Client: A cysteine sits in a short helix on the surface of my target, ADP-ribose pyrophosphatase from Cyanophyceae, and I have a 93-residue minibinder designed to cover it.

The target sequence is: MDVPHFTETGRVNPKTAADRMPDVYYAIALDYLVFTCVDLVLLHNNQILLARRNRYPRKTWWVIGGRMVAGEAPLETAQRKAAEEAGLANLDQDRFQFIGVYSTSFAFREQEPICNGSHSVNLTYQVRLTEHEKQSVVLTSSEYESDYQWVDLEHVIHRINPDDSLDQALVAIVHDIKRWG

The starting design is: SKRAVFGIIDEDGNKFAVALEFDEDADTWVLKKAIIDVNGKDTTIEADDDKDDNEDGTKTYTLTDEEAGFAIIVTADLDPDNPSAELEPVKLN

Co-folded model of the target and the binder:
């Protein structure tokens, strides 16, 4: 299954993924908008890549991914994040399998007012990696603590707190991966 | 400039957070503020450098907001490379 993307004739937005929103506007946007993110579950031999995030809105074990930027289709965001965060620069769009959509309201954020939190809707894809691709994964973001870990799907529940709302989102993703596959 | 944020939620759903900022001239982290959110009502307490030095090298701050009805006891590790903070909210009588 795919998330179809449509572009109206004559659409013009001069901003690109390289054009960053100024911080003051970003904080306001977090108060008023629900952001769309793309998450990537990298999968090899029944194991998924998890990393411990060290910045809000999530300071938990999580998958890789990030915010869609204006002008990107969801699969373009998936390709960009695979390259940026995992060093997987050559994945064609047909490698990404849609898993589900998950909504999370976060209690904290890095931007003032910190306790306003934020809200995102996350389009989640999985990518089945070859052994070569798995060995090619390179940590390229300072937002994670030093190591990625490959965790067996059956053991994810033992690594997290199932009563924590943020960890429950990971449980839901793992459930949907198992159901799908 | 470098910034580090730490927060907790108590059993009633109140939120407490602190922000540390790195002072390049002093080569150390400085606790700048605390935030208290009670029932969606945010208040900010500016830190005033009143702290106690602990034997393990951490520092303890007590930040009080009588109007919000809380104080926060903050135990901070100001390690230049790995800052952290533990927050203990205290309800005022």

Consultant: That is the target's Cys115, with Ile114 and Asn116 beside it in the helix. Loops supply the rest of the site, including Tyr56, Phe108 and Glu112. Every residue I mention from 55 upward is the target's, and the lower numbers are the binder's. All structures and binding outcomes here are computed, with none measured.

Client: What does F6M/A17S do to the starting design?

Consultant: It ranks far worse, so the start stays. The binder's Phe6 only grazes Tyr56 and Lys59, while its Ala17 rests against Phe108. A hydroxyl may be unwelcome beside that ring, but the mutant has no reliable predicted pose, and either mutation could be responsible.

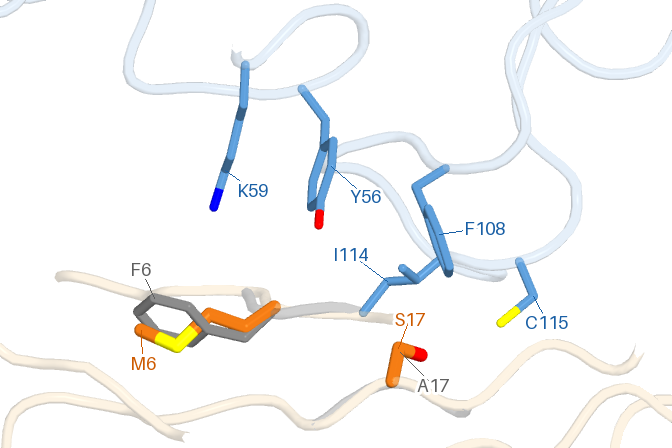
F6M/A17S laid onto the earlier pose near Tyr56, Lys59 and Phe108, with old side chains gray, new ones orange and target residues blue. Dashes in these pictures mark polar contacts in a single prediction; the description keeps to bonds found in a majority of the models.

Client: And I8V/K33H?

Consultant: Predicted binding is improved, making this the best design so far. Position 8 skims Phe108 either way. His33 replaces the lysine's salt bridge to Glu112 with a hydrogen bond. Nearby, the binder's Arg3 trades packing on Glu112 for a hydrogen bond to the Glu110 backbone, and its Ile35 reaches Ile114. The two mutations' shares cannot be separated.

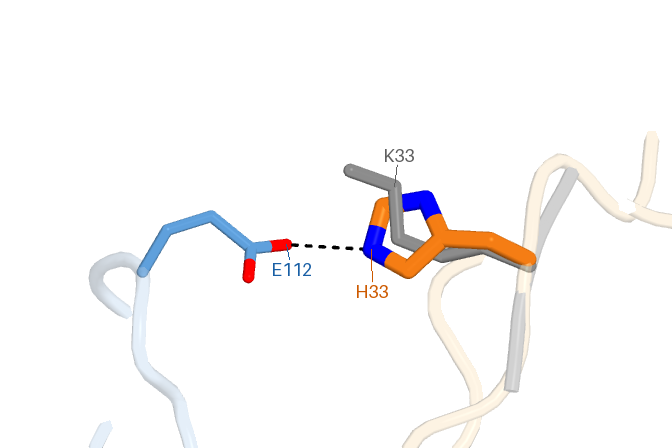
K33H beside the target's Glu112.

Client: What about R3M on top of that?

Consultant: Computed binding goes down, and Arg3 stays. Arginine forms a salt bridge with Glu112 as well as that backbone bond, whereas methionine finds no lasting contact. This acidic loop appears to suit a positive hydrogen-bond donor.

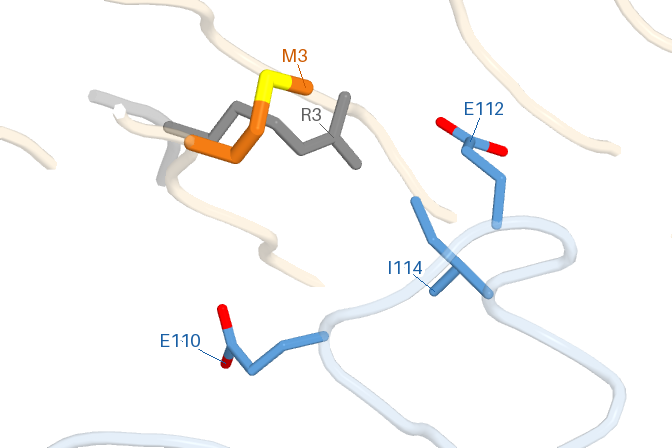
R3M with the target's Glu110, Glu112 and Ile114.

Client: How does D37V fare?

Consultant: Predicted binding is essentially unchanged, so it is not adopted. Aspartate and valine both lie against Cys115, and making that contact more hydrophobic seems to add nothing.

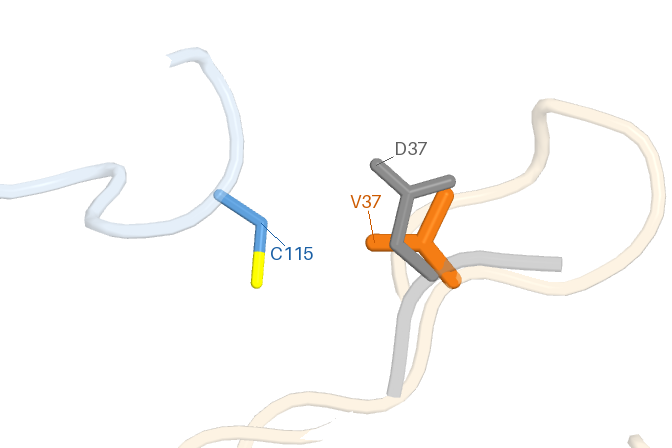
D37V next to the target's Cys115.

Client: And D37K?

Consultant: It comes out ahead in the prediction and is carried forward. Lysine keeps the Cys115 contact and adds a hydrogen bond to Asn116. Since valine also removes the negative charge without a gain, the benefit probably comes from lysine's long reach and amino tip.

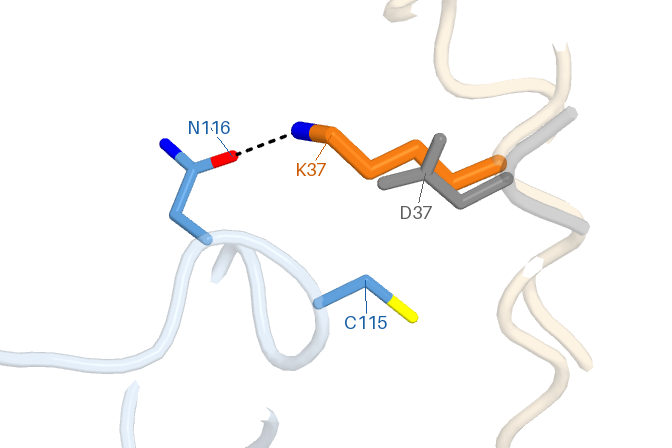
D37K with the target's Cys115 and Asn116.

Client: What happens with V8Y/K37W?

Consultant: Predicted affinity is lower, and both are dropped. Tyr8 hardly meets Phe108, just like valine. Trp37 still covers Cys115 but lacks the bond to Asn116, and the binder's Ala17 loses a contact with Ile114. The missing bond is a plausible cause, though Tyr8 may contribute.

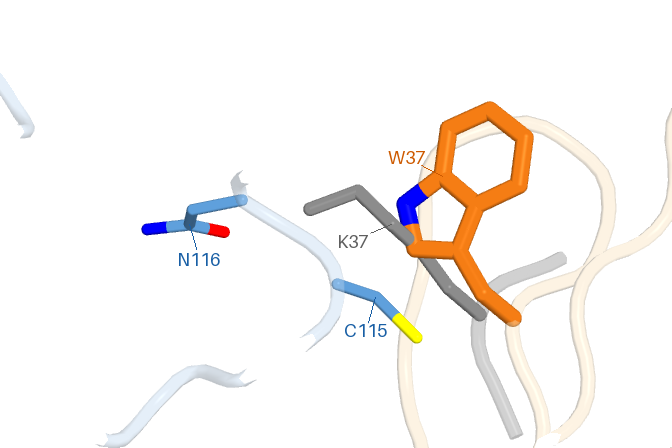
K37W with the target's Cys115 and Asn116.

Client: What does V5R do?

Consultant: It ranks far worse, so valine remains. The binder's Val5 nestles among Tyr56, Glu110 and Ile114 while its backbone bonds to Lys59. With arginine, the prediction settles on no trustworthy pose. Despite the nearby glutamates, a long charged side chain probably cannot fit this partly hydrophobic spot.

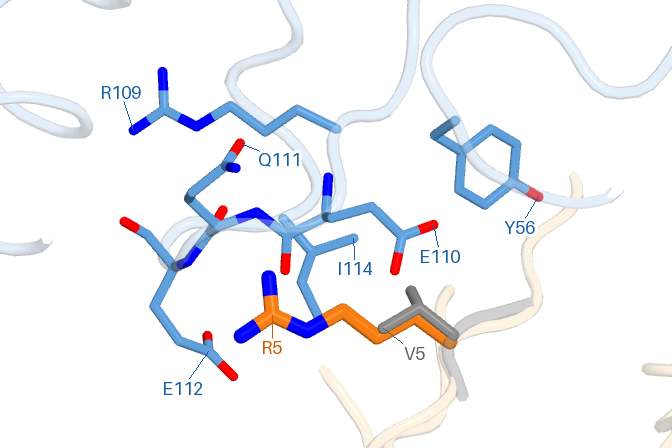
V5R laid onto the earlier pose, near the target's Tyr56, Glu110, Glu112 and Ile114.

Client: How about F6Y?

Consultant: It ranks about level with the best design so far, which keeps Phe6. Either ring only brushes Tyr56 and Lys59, and the added hydroxyl finds no partner on the target.

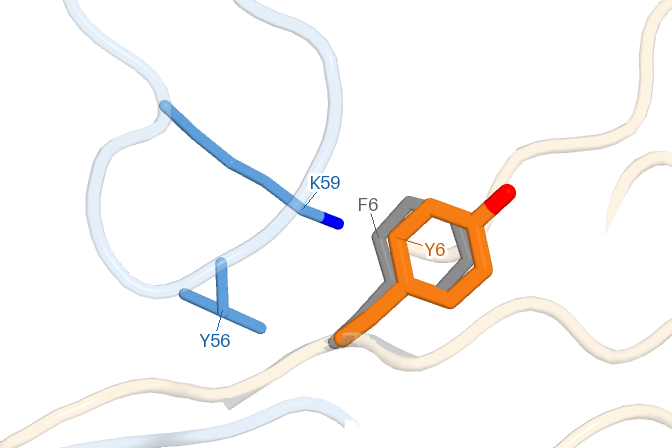
F6Y near the target's Tyr56 and Lys59.

Client: And F6L?

Consultant: This mutant comes out behind in the prediction and is set aside. Leucine makes the same faint contacts, so they do not explain the drop. Because tyrosine is tolerated, an aromatic ring may help support the binder's own first strand.

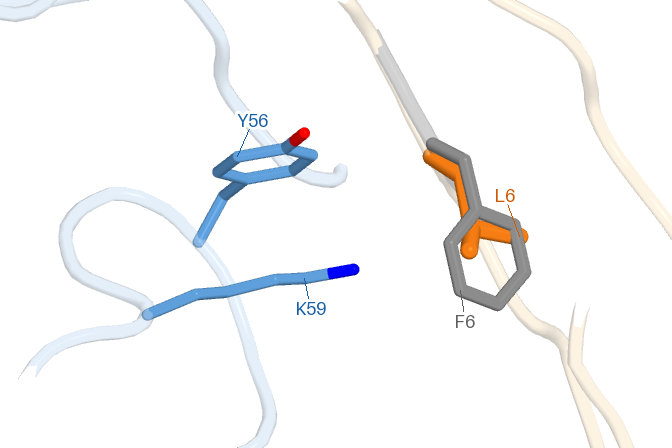
F6L near the target's Tyr56 and Lys59.

Client: What is the result of I35E?

Consultant: Computed binding goes up, giving a new best design so far. Isoleucine simply leans on Ile114 and Cys115. Glutamate packs against Pro113 and Ile114 and hydrogen-bonds to the backbone of Ile114 and Cys115, while the binder's His33 gains packing on Glu112. Backbone NH groups at the start of a helix often lack partners, so the carboxylate likely caps them.

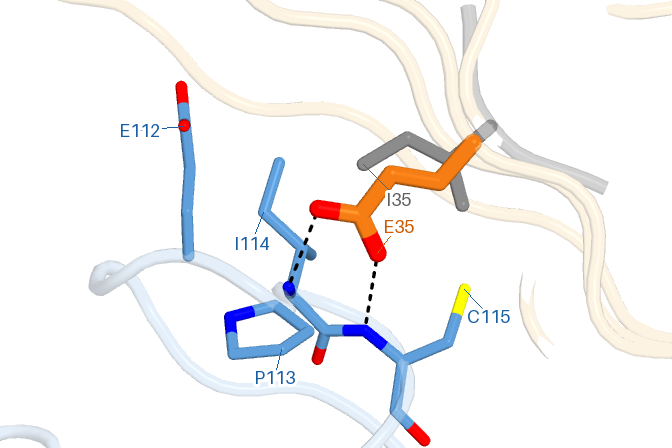
I35E with the target's Glu112, Pro113, Ile114 and Cys115.

Client: What about G7R/V8Y?

Consultant: Predicted binding is sharply reduced, and neither is kept. The binder's Gly7 makes a backbone hydrogen bond to Tyr56. Arg7 also bonds to Tyr56 and presses against both it and Phe108, while Tyr8 stays marginal. Arginine may crowd a close backbone approach, but Tyr8 appears in an earlier losing mutant too, so the cause is uncertain.

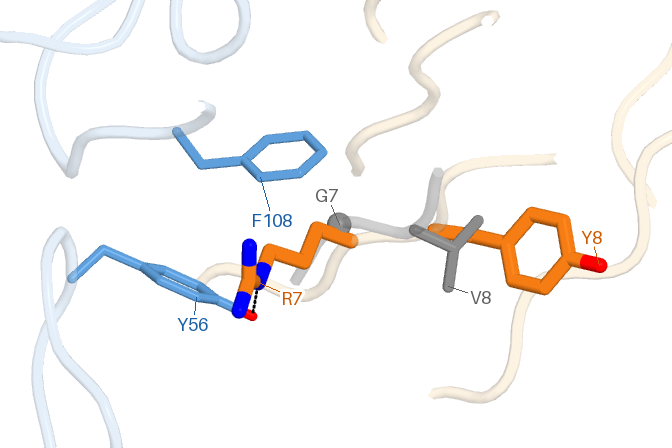
G7R/V8Y with the target's Tyr56 and Phe108.

Client: And A26D?

Consultant: Computed binding holds about steady, and Ala26 stays. It lies in a binder loop where neither alanine nor aspartate keeps any contact with the target.

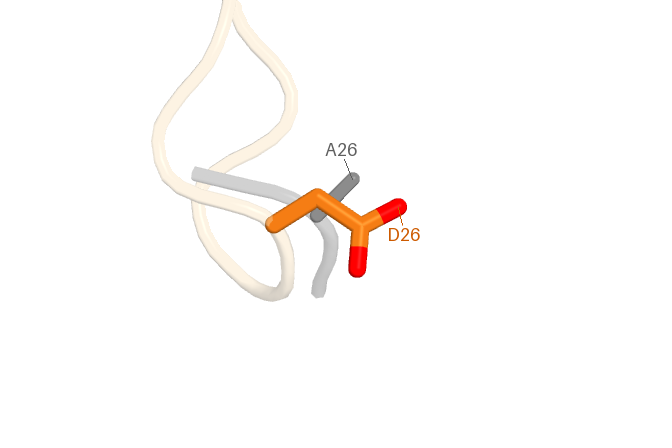
A26D, with no target residue close enough to be drawn.

Client: How does V8T/I36V/D42I compare?

Consultant: Predicted affinity is higher, and all three are carried forward. Position 8 remains at the fringe of Phe108, and position 36 stays off the target. Asp42 scarcely reaches Pro113 and Asn116, whereas Ile42 settles against Pro113 and Cys115. That nonpolar contact is the likeliest explanation, although no mutant isolates it.

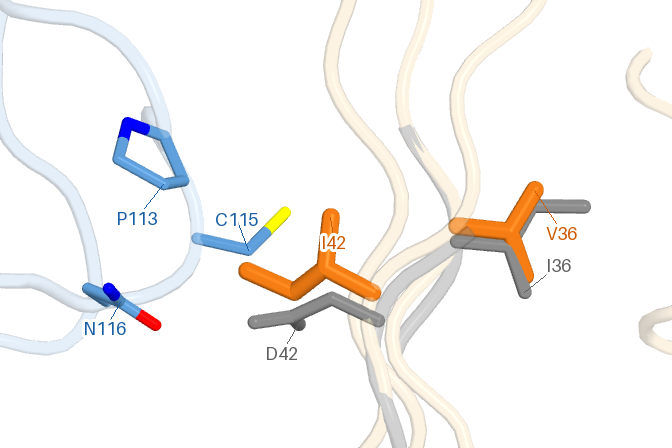
D42I and I36V with the target's Pro113, Cys115 and Asn116.

Client: What follows from F16A/H33A?

Consultant: The pair ranks worse and is discarded. Ala33 loses histidine's packing on Glu112, and the binder's Arg3 shifts from packing there to bonding with the Glu110 backbone. Position 16 has only slight contact with Phe108 and Cys115 either way, but removing its ring could loosen the binder's fold. Either loss might matter.

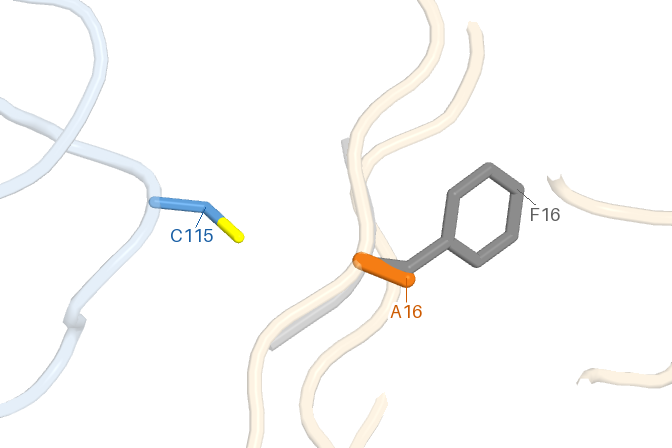
F16A near the target's Cys115.

Client: And E35W?

Consultant: It falls far behind in the prediction, so Glu35 stays. Tryptophan lies against Glu112 and Ile114 but loses both hydrogen bonds to the helix backbone. The binder's His33 also loses Glu112 and its Ile42 loses Cys115, although Ile9 gains Ala107. The bulky ring seems to disturb its neighbors as well as removing the cap.

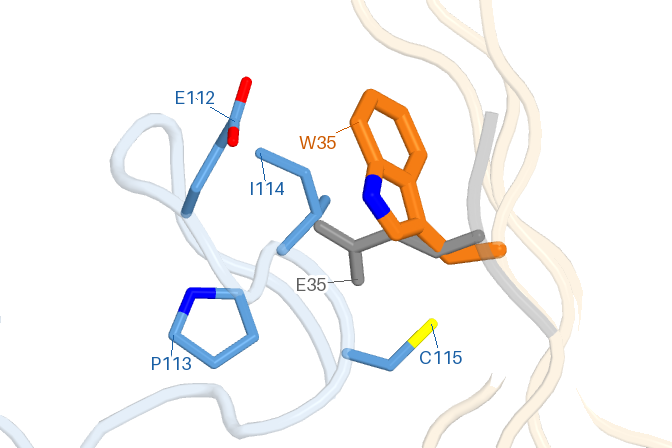
E35W with the target's Glu112, Pro113, Ile114 and Cys115.

Client: What about R3V/V5I/I9K?

Consultant: Computed binding goes down, and none is adopted. Ile5 preserves valine's contacts, and Lys9 lies against Phe108 as isoleucine does. Val3 gives up the Glu112 salt bridge and a backbone bond to Arg55. Elsewhere, His33 gains a hydrogen bond to Glu112 and Lys37 loses its bond to Asn116. Losing Arg3 is a likely cause, given R3M, but the other mutations may add to it.

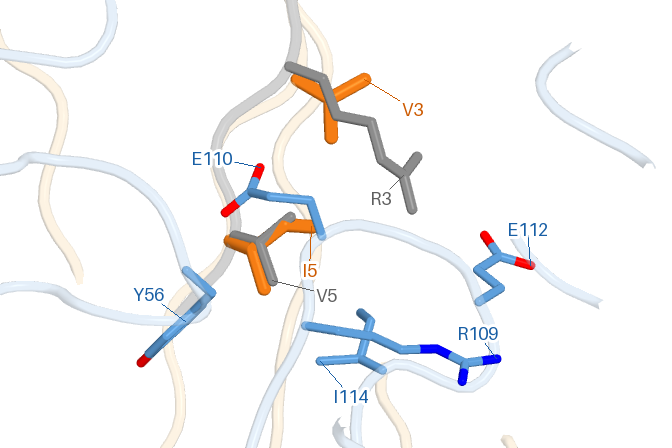
R3V and V5I with the target's Tyr56, Glu110, Glu112 and Ile114.

Client: How does F6V/K15L/I42M turn out?

Consultant: Predicted affinity is much lower, leaving the best design so far in place. The binder's Lys15 packs along Ala107, Phe108 and Cys115 and hydrogen-bonds to the backbone of Ala107 and Cys115. Leucine keeps only the packing. Met42 loses Pro113, Val6 lacks the aromatic ring, Lys37 lets go of Asn116, and the binder's Glu21 comes near the like-charged Glu112. No single mutation can be blamed.

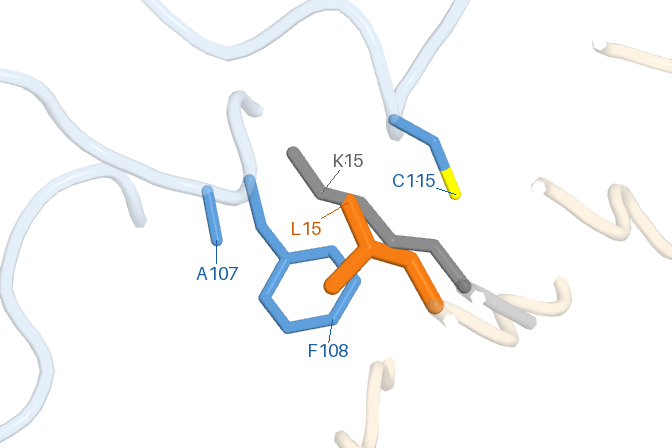
K15L with the target's Ala107, Phe108 and Cys115.

Client: And K15A/A19N?

Consultant: Predicted binding is greatly reduced, so both are left out. Ala15 still touches Phe108 and Cys115 but loses Ala107 and both backbone bonds, while Asn19, like alanine, stays peripheral. Lys37 switches from Asn116 to the Cys115 backbone, and Ile42 slips off Pro113. Both mutants lacking Lys15 fall steeply, suggesting that its amino group anchors the site, though each carries other mutations.

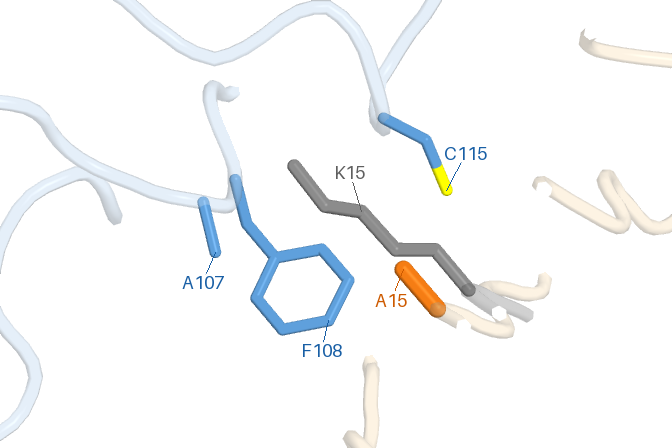
K15A with the target's Ala107, Phe108 and Cys115.

Client: Which design is best overall?

Consultant: The one combining I8T/K33H/I35E/I36V/D37K/D42I. It ranks far better than the start, and its interface is predicted with confidence.

Its sequence is: SKRAVFGTIDEDGNKFAVALEFDEDADTWVLKHAEVKVNGKITTIEADDDKDDNEDGTKTYTLTDEEAGFAIIVTADLDPDNPSAELEPVKLN

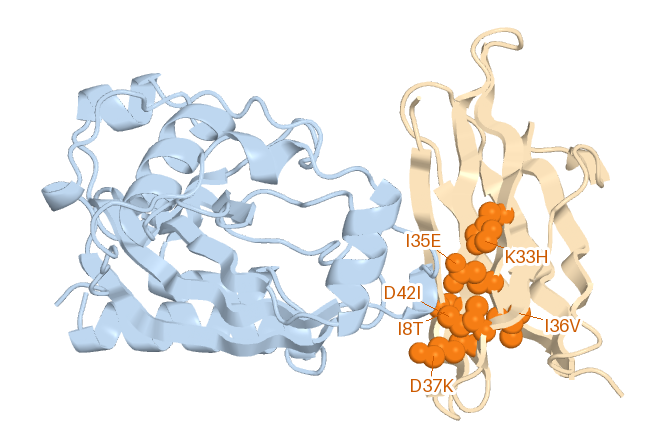
The whole final complex, with the target pale blue, the binder pale orange and side chains that differ from the start as orange spheres.

Client: So what does this target want from a binder?

Consultant: The predictions favor a first strand whose backbone bonds to the target's Arg55, Tyr56 and Lys59, with Arg3 paired to Glu112, a compact hydrophobic residue at 5, an aromatic at 6 and probably glycine at 7. The binder's Ile9 and Ala17 cover Phe108, and His33 rests on Glu112.

Around the Cys115 helix, they favor well-placed polar tips: Glu35 bonding to the helix backbone, Lys37 reaching Asn116 and, less directly tested, Lys15 bridging the Ala107 and Cys115 backbones. A nonpolar residue at 42 appears to suit Pro113 and Cys115.

They disfavor arginine at 5, leucine at 6, tryptophan at 35, and replacing the bonding side chains at 3, 15 or 37 with ones that can only pack.